Engineer: The target is a hemerythrin-like metal-binding protein from Burkholderiales.

Target sequence: MTQFSQEAGLSADAPYELVWSDAMVLGHAPIDAAHEEFVEVVTALGRCTEESMLACLEALDTHLVSHFETEREWMERTGFPPADCHLDEHQRVLDTVQQVYSRALAGTITLLAVKRLAEALVDWFPGHATYMDSALSTWINKKVYGGAPVVLRRHAVPSDWRADATA

Starting minibinder: MTVEEFLESARRFYRRFAREGFPGTSAEILYIFFGGALFLDSLPPEDQERVERRLRELRRRMRRLRRRRLQ

This is the structural model for those sequences.
Amino acid sequence: MTQFSQEAGLSADAPYELVWSDAMVLGHAPIDAAHEEFVEVVTALGRCTEESMLACLEALDTHLVSHFETEREWMERTGFPPADCHLDEHQRVLDTVQQVYSRALAGTITLLAVKRLAEALVDWFPGHATYMDSALSTWINKKVYGGAPVVLRRHAVPSDWRADATA
Amino acid sequence: MTVEEFLESARRFYRRFAREGFPGTSAEILYIFFGGALFLDSLPPEDQERVERRLRELRRRMRRLRRRRLQ
Repeated sequence: MTQFSQEAGLSADAPYELVWSDAMVLGHAPIDAAHEEFVEVVTALGRCTEESMLACLEALDTHLVSHFETEREWMERTGFPPADCHLDEHQRVLDTVQQVYSRALAGTITLLAVKRLAEALVDWFPGHATYMDSALSTWINKKVYGGAPVVLRRHAVPSDWRADATA
Repeated sequence: MTVEEFLESARRFYRRFAREGFPGTSAEILYIFFGGALFLDSLPPEDQERVERRLRELRRRMRRLRRRRLQ
């Protein structure tokens, strides 16, 4: 059981940590590799201490810059139609992480707030991966590999998610 | 931004999620789950505790709904 979940009083019905599994594989190796690393850096952030907080935030920032740039390059290269919404969400996540990191460097944020950021990323990521990065992965495979079917390990997408016209 | 405005936004997001199964707009997702940490850190301790309690309740319900829908 993670210290973050127990100390923040966040454990109730399910773990507040991401656990990498085959169910998270989208079928595009560069994105899947970035997602596995995301799980690692967010888990480390959730477990951080006063002493490790800055290093964990730096690792998260470095990861997100690289991760989101990789996805941006694929969107641009393949002409991904909903790219603007996807990139905007990435920028908002990155802005928030960088604000927290900047405040941590200045000594004006608490360890608890940093752990709240980790929890927020845990809550955000499964939906983002399942509905936005899955669409990108499918699009890339279609444009690059001629539309060969991508077999998702978790086939069921919630039917109510497909009704999300957004906005 | 007031505590009540933040909590109303969170409740509105949860009601939309419960009804329609989508997380709402990108701005609401980011606000509730990323911006909320900074907002909470700026509050007096008694307000932080009150807000955290209500957010924990909403998050538990959201996570249960999400798990049921993925199964």

Analyst: All structures and outcomes here are computed, not measured.

Engineer: The first mutant has aspartate in place of binder Met62, which touches target Asp123, and tryptophan in place of Arg64, which has no steady contact. Is that predicted to improve binding, or is it a liability?

Analyst: It's a predicted liability, with no reliable pose. Aspartate may repel target Asp123, though the tryptophan could also contribute.

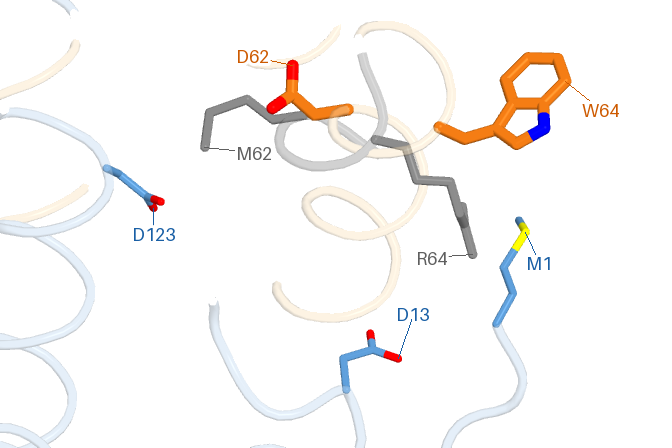
Asp62 and Trp64 near target Met1, Asp13 and Asp123, with old side chains gray, new ones orange and target residues blue. Only one of the repeated predictions is pictured each time, with dashes for its possible hydrogen bonds; the description keeps to bonds found in a majority of the models.

Engineer: Take serine in place of binder Glu20, which has no steady contact, and proline in place of Phe34, which rests against target Val93, Thr96, Ala120, Leu121 and Trp124. Is modelled binding tighter or looser?

Analyst: Much looser, and the pose is uncertain. Proline probably disturbs the second helix while leaving that largely hydrophobic patch uncovered.

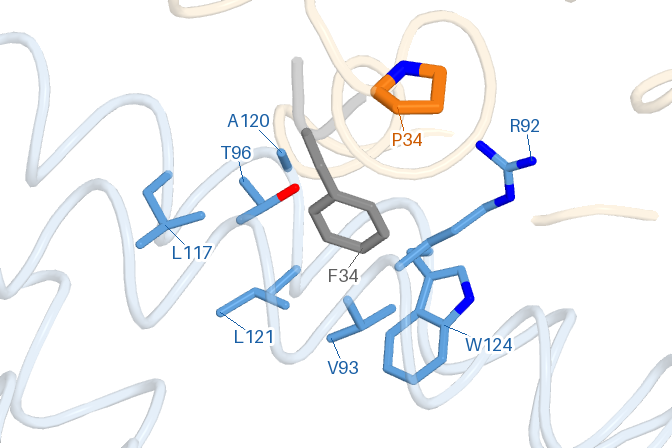
Proline in place of Phe34, overlaid on the parent's pose, with target Val93, Ala120 and Trp124.

Engineer: Could leucine in place of binder Ala37, which touches target Arg116, and arginine in place of Met62, beside target Asp123, tighten the hold?

Analyst: No, the predicted hold stays similar, so the parent remains. In a shifted pose, Leu37 adds target Leu117, Arg62 only grazes target Tyr16, and binder Tyr14 hydrogen-bonds to Asp123. Gains and losses may cancel.

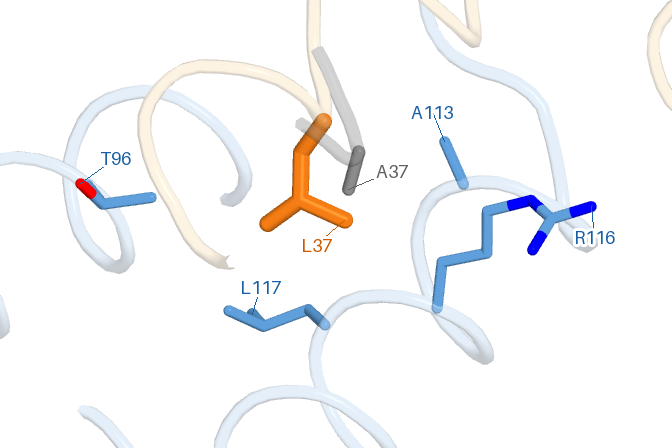
Leucine in place of Ala37, with target Arg116 and Leu117.

Engineer: In the third helix, binder Glu52 forms a salt bridge with target Arg116, and Arg59 with target Glu119 and Asp123. Do glycine in place of Glu52 and isoleucine in place of Arg59 help or hurt?

Analyst: They're a large predicted liability, leaving no dependable pose. Neither can form those bridges, and glycine may also loosen the helix.

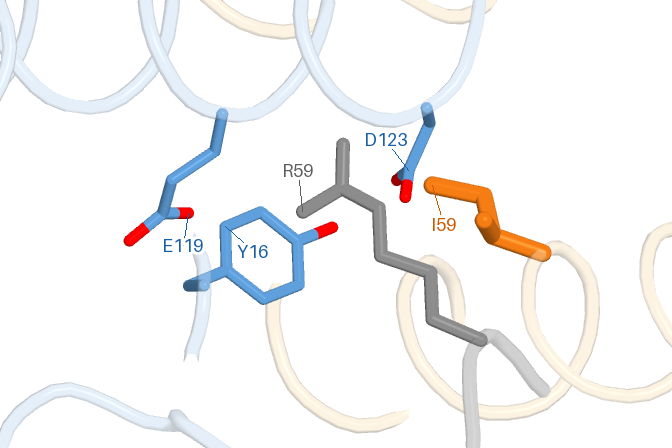
Isoleucine in place of Arg59, with target Tyr16, Glu119 and Asp123.

Engineer: With aspartate in place of that same Arg59, and histidine in place of Arg60, which touches target Ala12, is binding tighter or looser?

Analyst: Far looser in the prediction, with no clear placement. Aspartate would face target Glu119 and Asp123, plausibly turning attraction into repulsion.

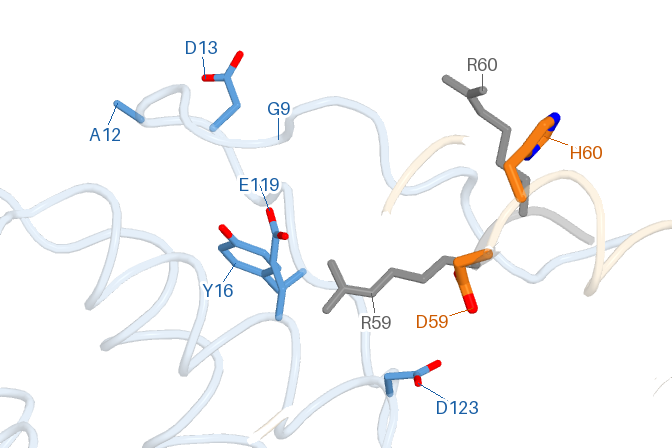
Asp59 and His60 near target Ala12, Glu119 and Asp123.

Engineer: Binder Leu40 lies against target Arg116, while Asp41 bridges to target Arg103, hydrogen-bonds to Thr110 and touches Ala113. Could tyrosine in place of Leu40 and serine in place of Asp41 tighten the hold?

Analyst: No, the predicted hold is looser and the pose unresolved. Losing the charge that meets Arg103 may matter, as may tyrosine's bulk.

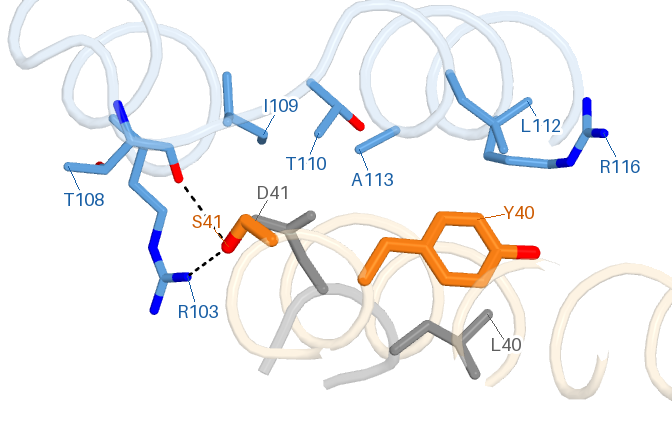
Tyr40 and Ser41 near target Arg103, Thr110 and Arg116.

Engineer: Does isoleucine in place of the noncontacting binder Glu20, with lysine in place of Glu52, the partner of target Arg116, improve binding?

Analyst: It's a severe predicted liability, without a trustworthy pose. Lysine puts positive charge opposite an arginine, the likelier problem.

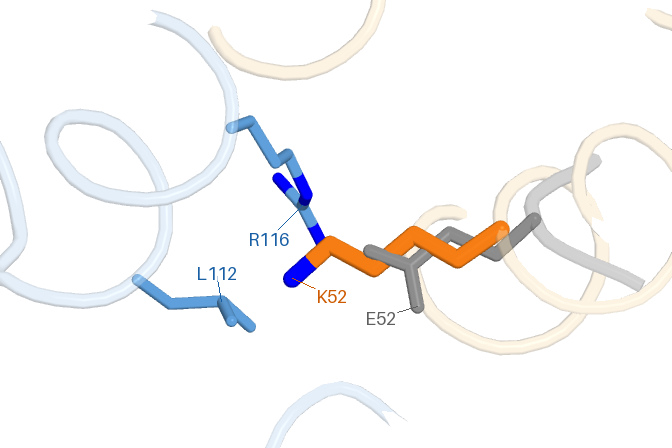
Lysine in place of Glu52, overlaid on the parent's pose, with target Leu112 and Arg116.

Engineer: What about serine in place of binder Phe34, on the hydrophobic patch, and histidine in place of Met62, beside target Asp123? Tighter or looser?

Analyst: Much looser, as modelled, and no pose is convincing. Serine is probably too small and polar to cover that patch.

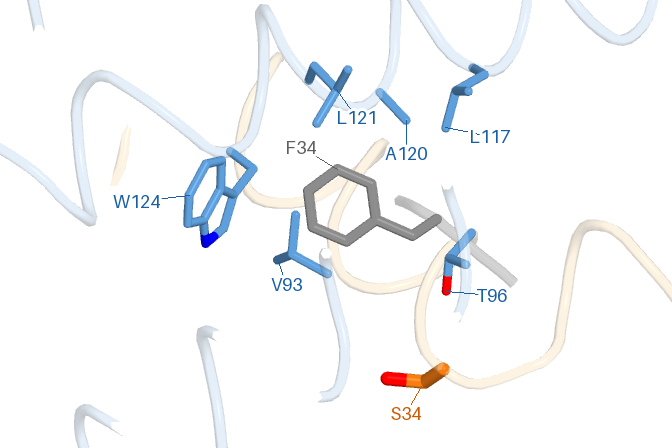
Serine in place of Phe34, overlaid on the parent's pose, with target Val93, Ala120 and Trp124.

Engineer: Neither binder Glu20 nor Leu70 steadily touches the target. Could tryptophan in place of each give a tighter hold?

Analyst: No, a looser one is predicted, with an uncertain pose. The contacts don't explain why.

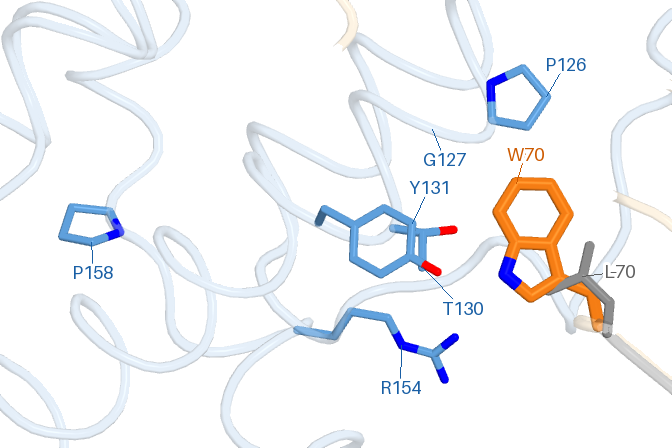
Tryptophan in place of Leu70, with target Pro126, Gly127 and Tyr131.

Engineer: Is serine in place of the noncontacting binder Ala27, with leucine in place of Phe34 on the hydrophobic patch, an improvement or a liability?

Analyst: It improves predicted binding and becomes the parent. Ser27 hydrogen-bonds to target Glu89. Leu34 keeps target Val93, Thr96 and Ala120 but gives up Leu121 and Trp124, while binder Pro23 reaches target Tyr131. The hydrogen bonding could help, as could a smaller hydrophobic group that lets the helix settle.

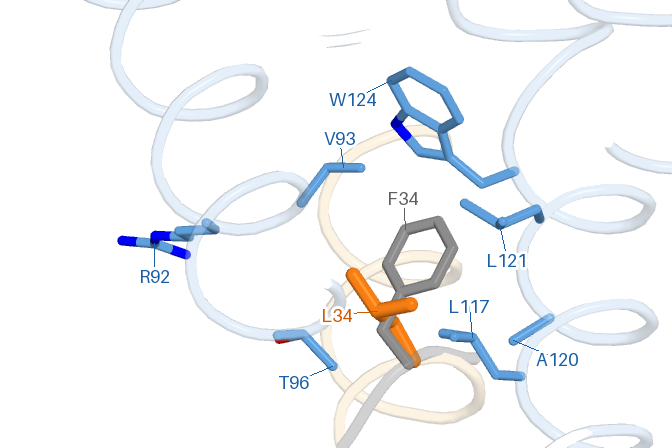
Leucine in place of Phe34, with target Val93, Thr96, Ala120 and Trp124.

Engineer: With isoleucine in place of that Pro23, and tyrosine in place of binder Arg59, which touches target Tyr16 and bridges to Glu119 and Asp123, is binding tighter or looser?

Analyst: Far looser by prediction, with no reliable pose. Tyrosine lacks the charge for those bridges, and removing proline may reshape the binder's loop.

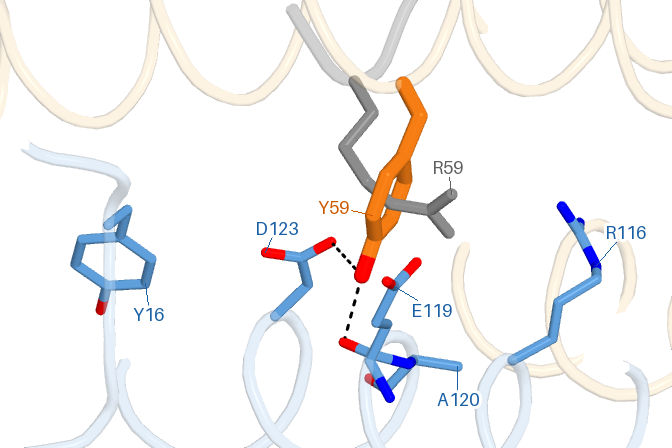
Tyrosine in place of Arg59, with target Tyr16, Glu119 and Asp123.

Engineer: Could aspartate in place of binder Tyr31 and alanine in place of Leu70, both without steady contacts, tighten the hold?

Analyst: Yes, the predicted hold is much tighter, making this the parent. The pose shifts, Asp31 forms a salt bridge with target Arg92, and binder Ser27 hydrogen-bonds to that arginine too. Ala70 stays clear of the target. The charge pairing is the likelier cause, though it isn't isolated.

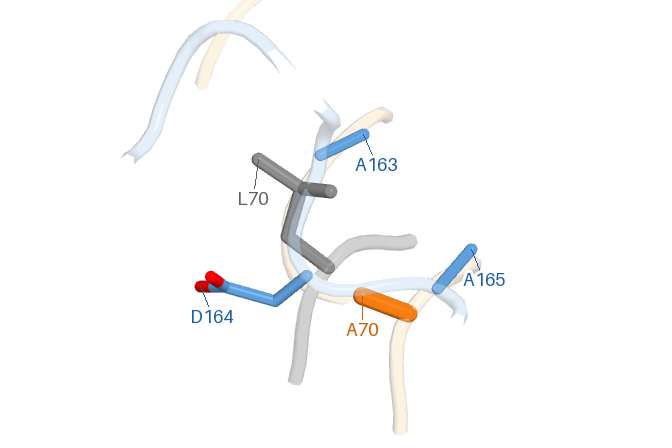
Alanine in place of Leu70, with target Ala163, Asp164 and Ala165.

Engineer: Binder Phe22 lies on target Gly127, His128 and Tyr131, and Glu52 bridges to target Arg116 while sitting near the like-charged Glu119. Do glutamine in place of Phe22 and aspartate in place of Glu52 help or hurt?

Analyst: They're a large predicted liability. In the altered pose, Asp52 keeps the bridge, but Gln22 loses the ring's contacts and binder Gln48 loses its hydrogen bond to Arg116. I suspect the missing aromatic packing, though the shorter acid may contribute.

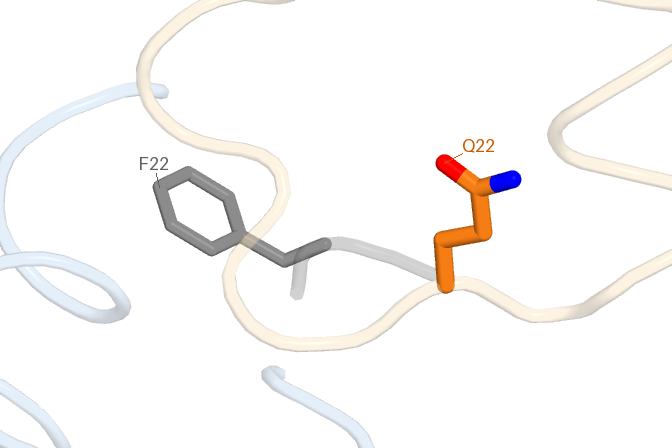
Glutamine in place of Phe22, with the parent overlaid on the new pose and no target residue close enough to draw.

Engineer: Take histidine in place of both binder Leu30, which contacts target Glu89, Arg92 and Trp124, and Arg59, which bridges to Glu119 and Asp123. Tighter or looser?

Analyst: Much looser in the model, with no settled placement. Histidine is more polar than leucine, and shorter than arginine and mostly uncharged, so both sites may suffer.

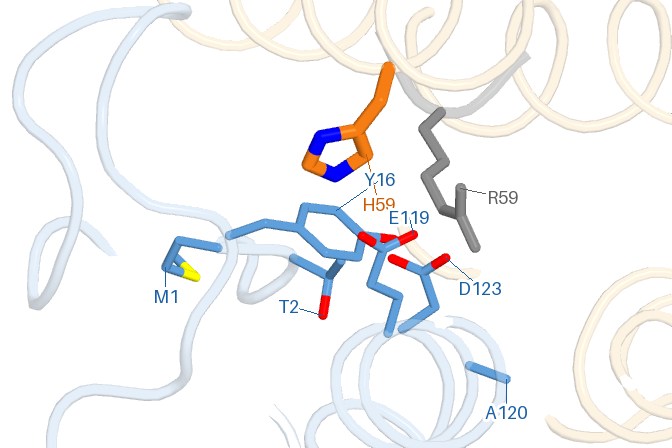
Histidine in place of Arg59, with target Tyr16, Glu119 and Asp123.

Engineer: Binder Ile29 touches target Trp124, and Leu34 touches target Val93, Thr96 and Ala120. Could valine in place of Ile29 and phenylalanine in place of Leu34 tighten the hold?

Analyst: No, the predicted hold is far looser. Val29 keeps Trp124 and adds target Asp123, while Phe34 trades Val93 for Leu117. The pose moves, and binder Leu30 and Leu38 lose target Glu89 and Thr96, respectively. The larger ring may displace the helix.

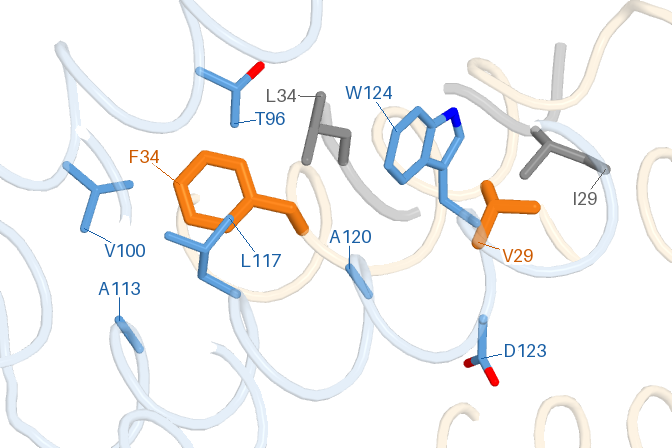
Val29 and Phe34 near target Thr96, Leu117, Ala120 and Trp124.

Engineer: Does phenylalanine in place of Leu34 help or hurt when paired instead with leucine in place of the noncontacting binder Ala70?

Analyst: It's a large predicted liability. Leu70 makes no steady contact, Phe34 touches only target Thr96 and Leu117, and Leu30 and Leu38 lose the same partners. That repetition suggests phenylalanine fits this parent poorly.

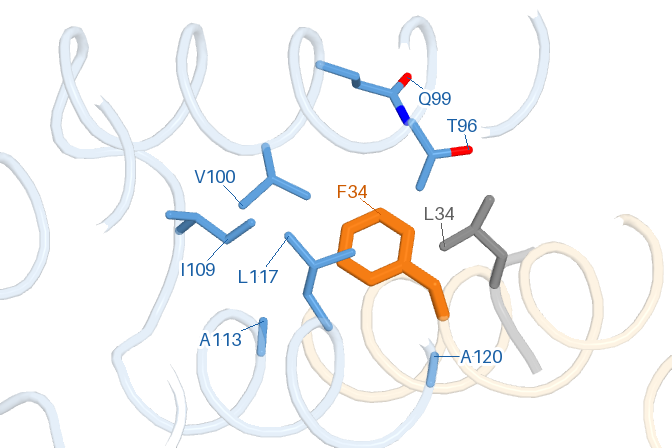
Phenylalanine in place of Leu34, with target Thr96, Leu117 and Ala120.

Engineer: With isoleucine in place of binder Leu30, against target Glu89, Arg92 and Trp124, and glutamate in place of Arg66, which brushes target Asp123 and Asp160, is binding tighter or looser?

Analyst: Neither; it's predicted to bind about as well, so the parent stays. The pose shifts, Ile30 keeps those contacts and adds target Val93, and Glu66 has no steady partner. Isoleucine seems a fair stand-in, and Arg66 dispensable.

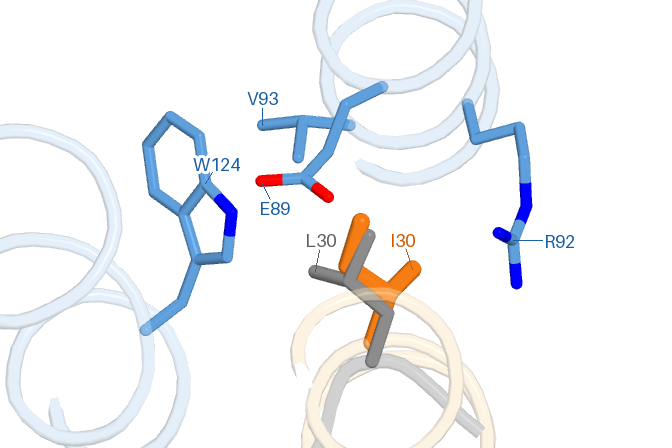
Isoleucine in place of Leu30, with target Glu89, Arg92, Val93 and Trp124.

Engineer: Binder Ser26 hydrogen-bonds to target Glu89, and Ala37 touches target Arg116. Could glutamine in place of Ser26 and valine in place of Ala37 tighten the hold?

Analyst: Yes, a tighter hold is predicted, and both carry forward. Gln26 keeps the hydrogen bond and also lies against Glu89 and target Gly127, while Val37 meets target Leu117. As the pose adjusts, binder Leu38 trades target Thr96 for Gln99 and Arg103. Either larger side chain may fill spare room.

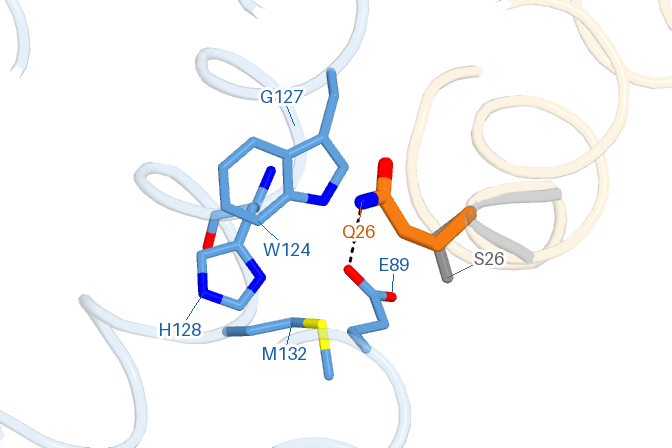
Glutamine in place of Ser26, with target Glu89, Trp124 and Gly127.

Engineer: Which design is best overall?

Analyst: That last mutant, which has a confidently modelled interface and far better predicted binding than the start. It carries Gln26, Ser27, Asp31, Leu34, Val37 and Ala70.

Its sequence: MTVEEFLESARRFYRRFAREGFPGTQSEILDIFLGGVLFLDSLPPEDQERVERRLRELRRRMRRLRRRRAQ

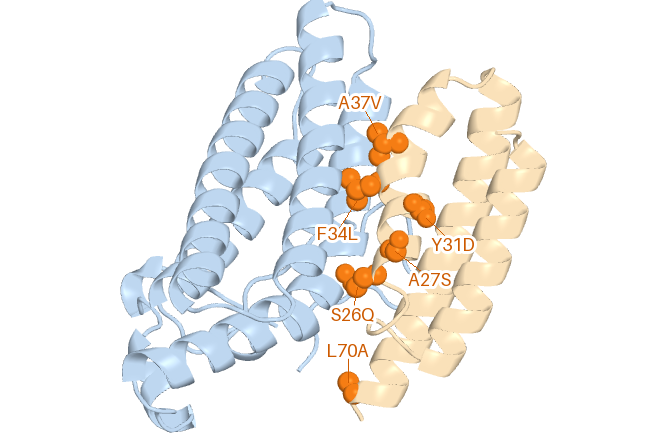
The final complex, with the target pale blue, the binder pale orange and side chains that differ from the start as orange spheres.

Engineer: What does this target want from a binder?

Analyst: The predictions favor a hydrophobic face on the second helix. Binder Ile29, Leu30, Phe33, Leu34 and Val37 cover the target surface around Thr96, Leu117, Ala120 and Trp124. Leucine suits position 34, and leucine or isoleucine suits 30. In the adjoining loop, Phe22 and Pro23 rest on target Tyr131.

Around that face, they favor complementary charges: acids at binder positions 31, 41 and 52 for target Arg92, Arg103 and Arg116, respectively, and arginine at 59 for target Glu119 and Asp123. Binder Gln26 and Ser27 add hydrogen bonds to target Glu89 and Arg92.

Because substitutions come in pairs, individual roles are inferred. Still, the predictions argue against removing or reversing those charges, making position 22 or 30 polar, and putting proline, serine or, in the later designs, phenylalanine at 34.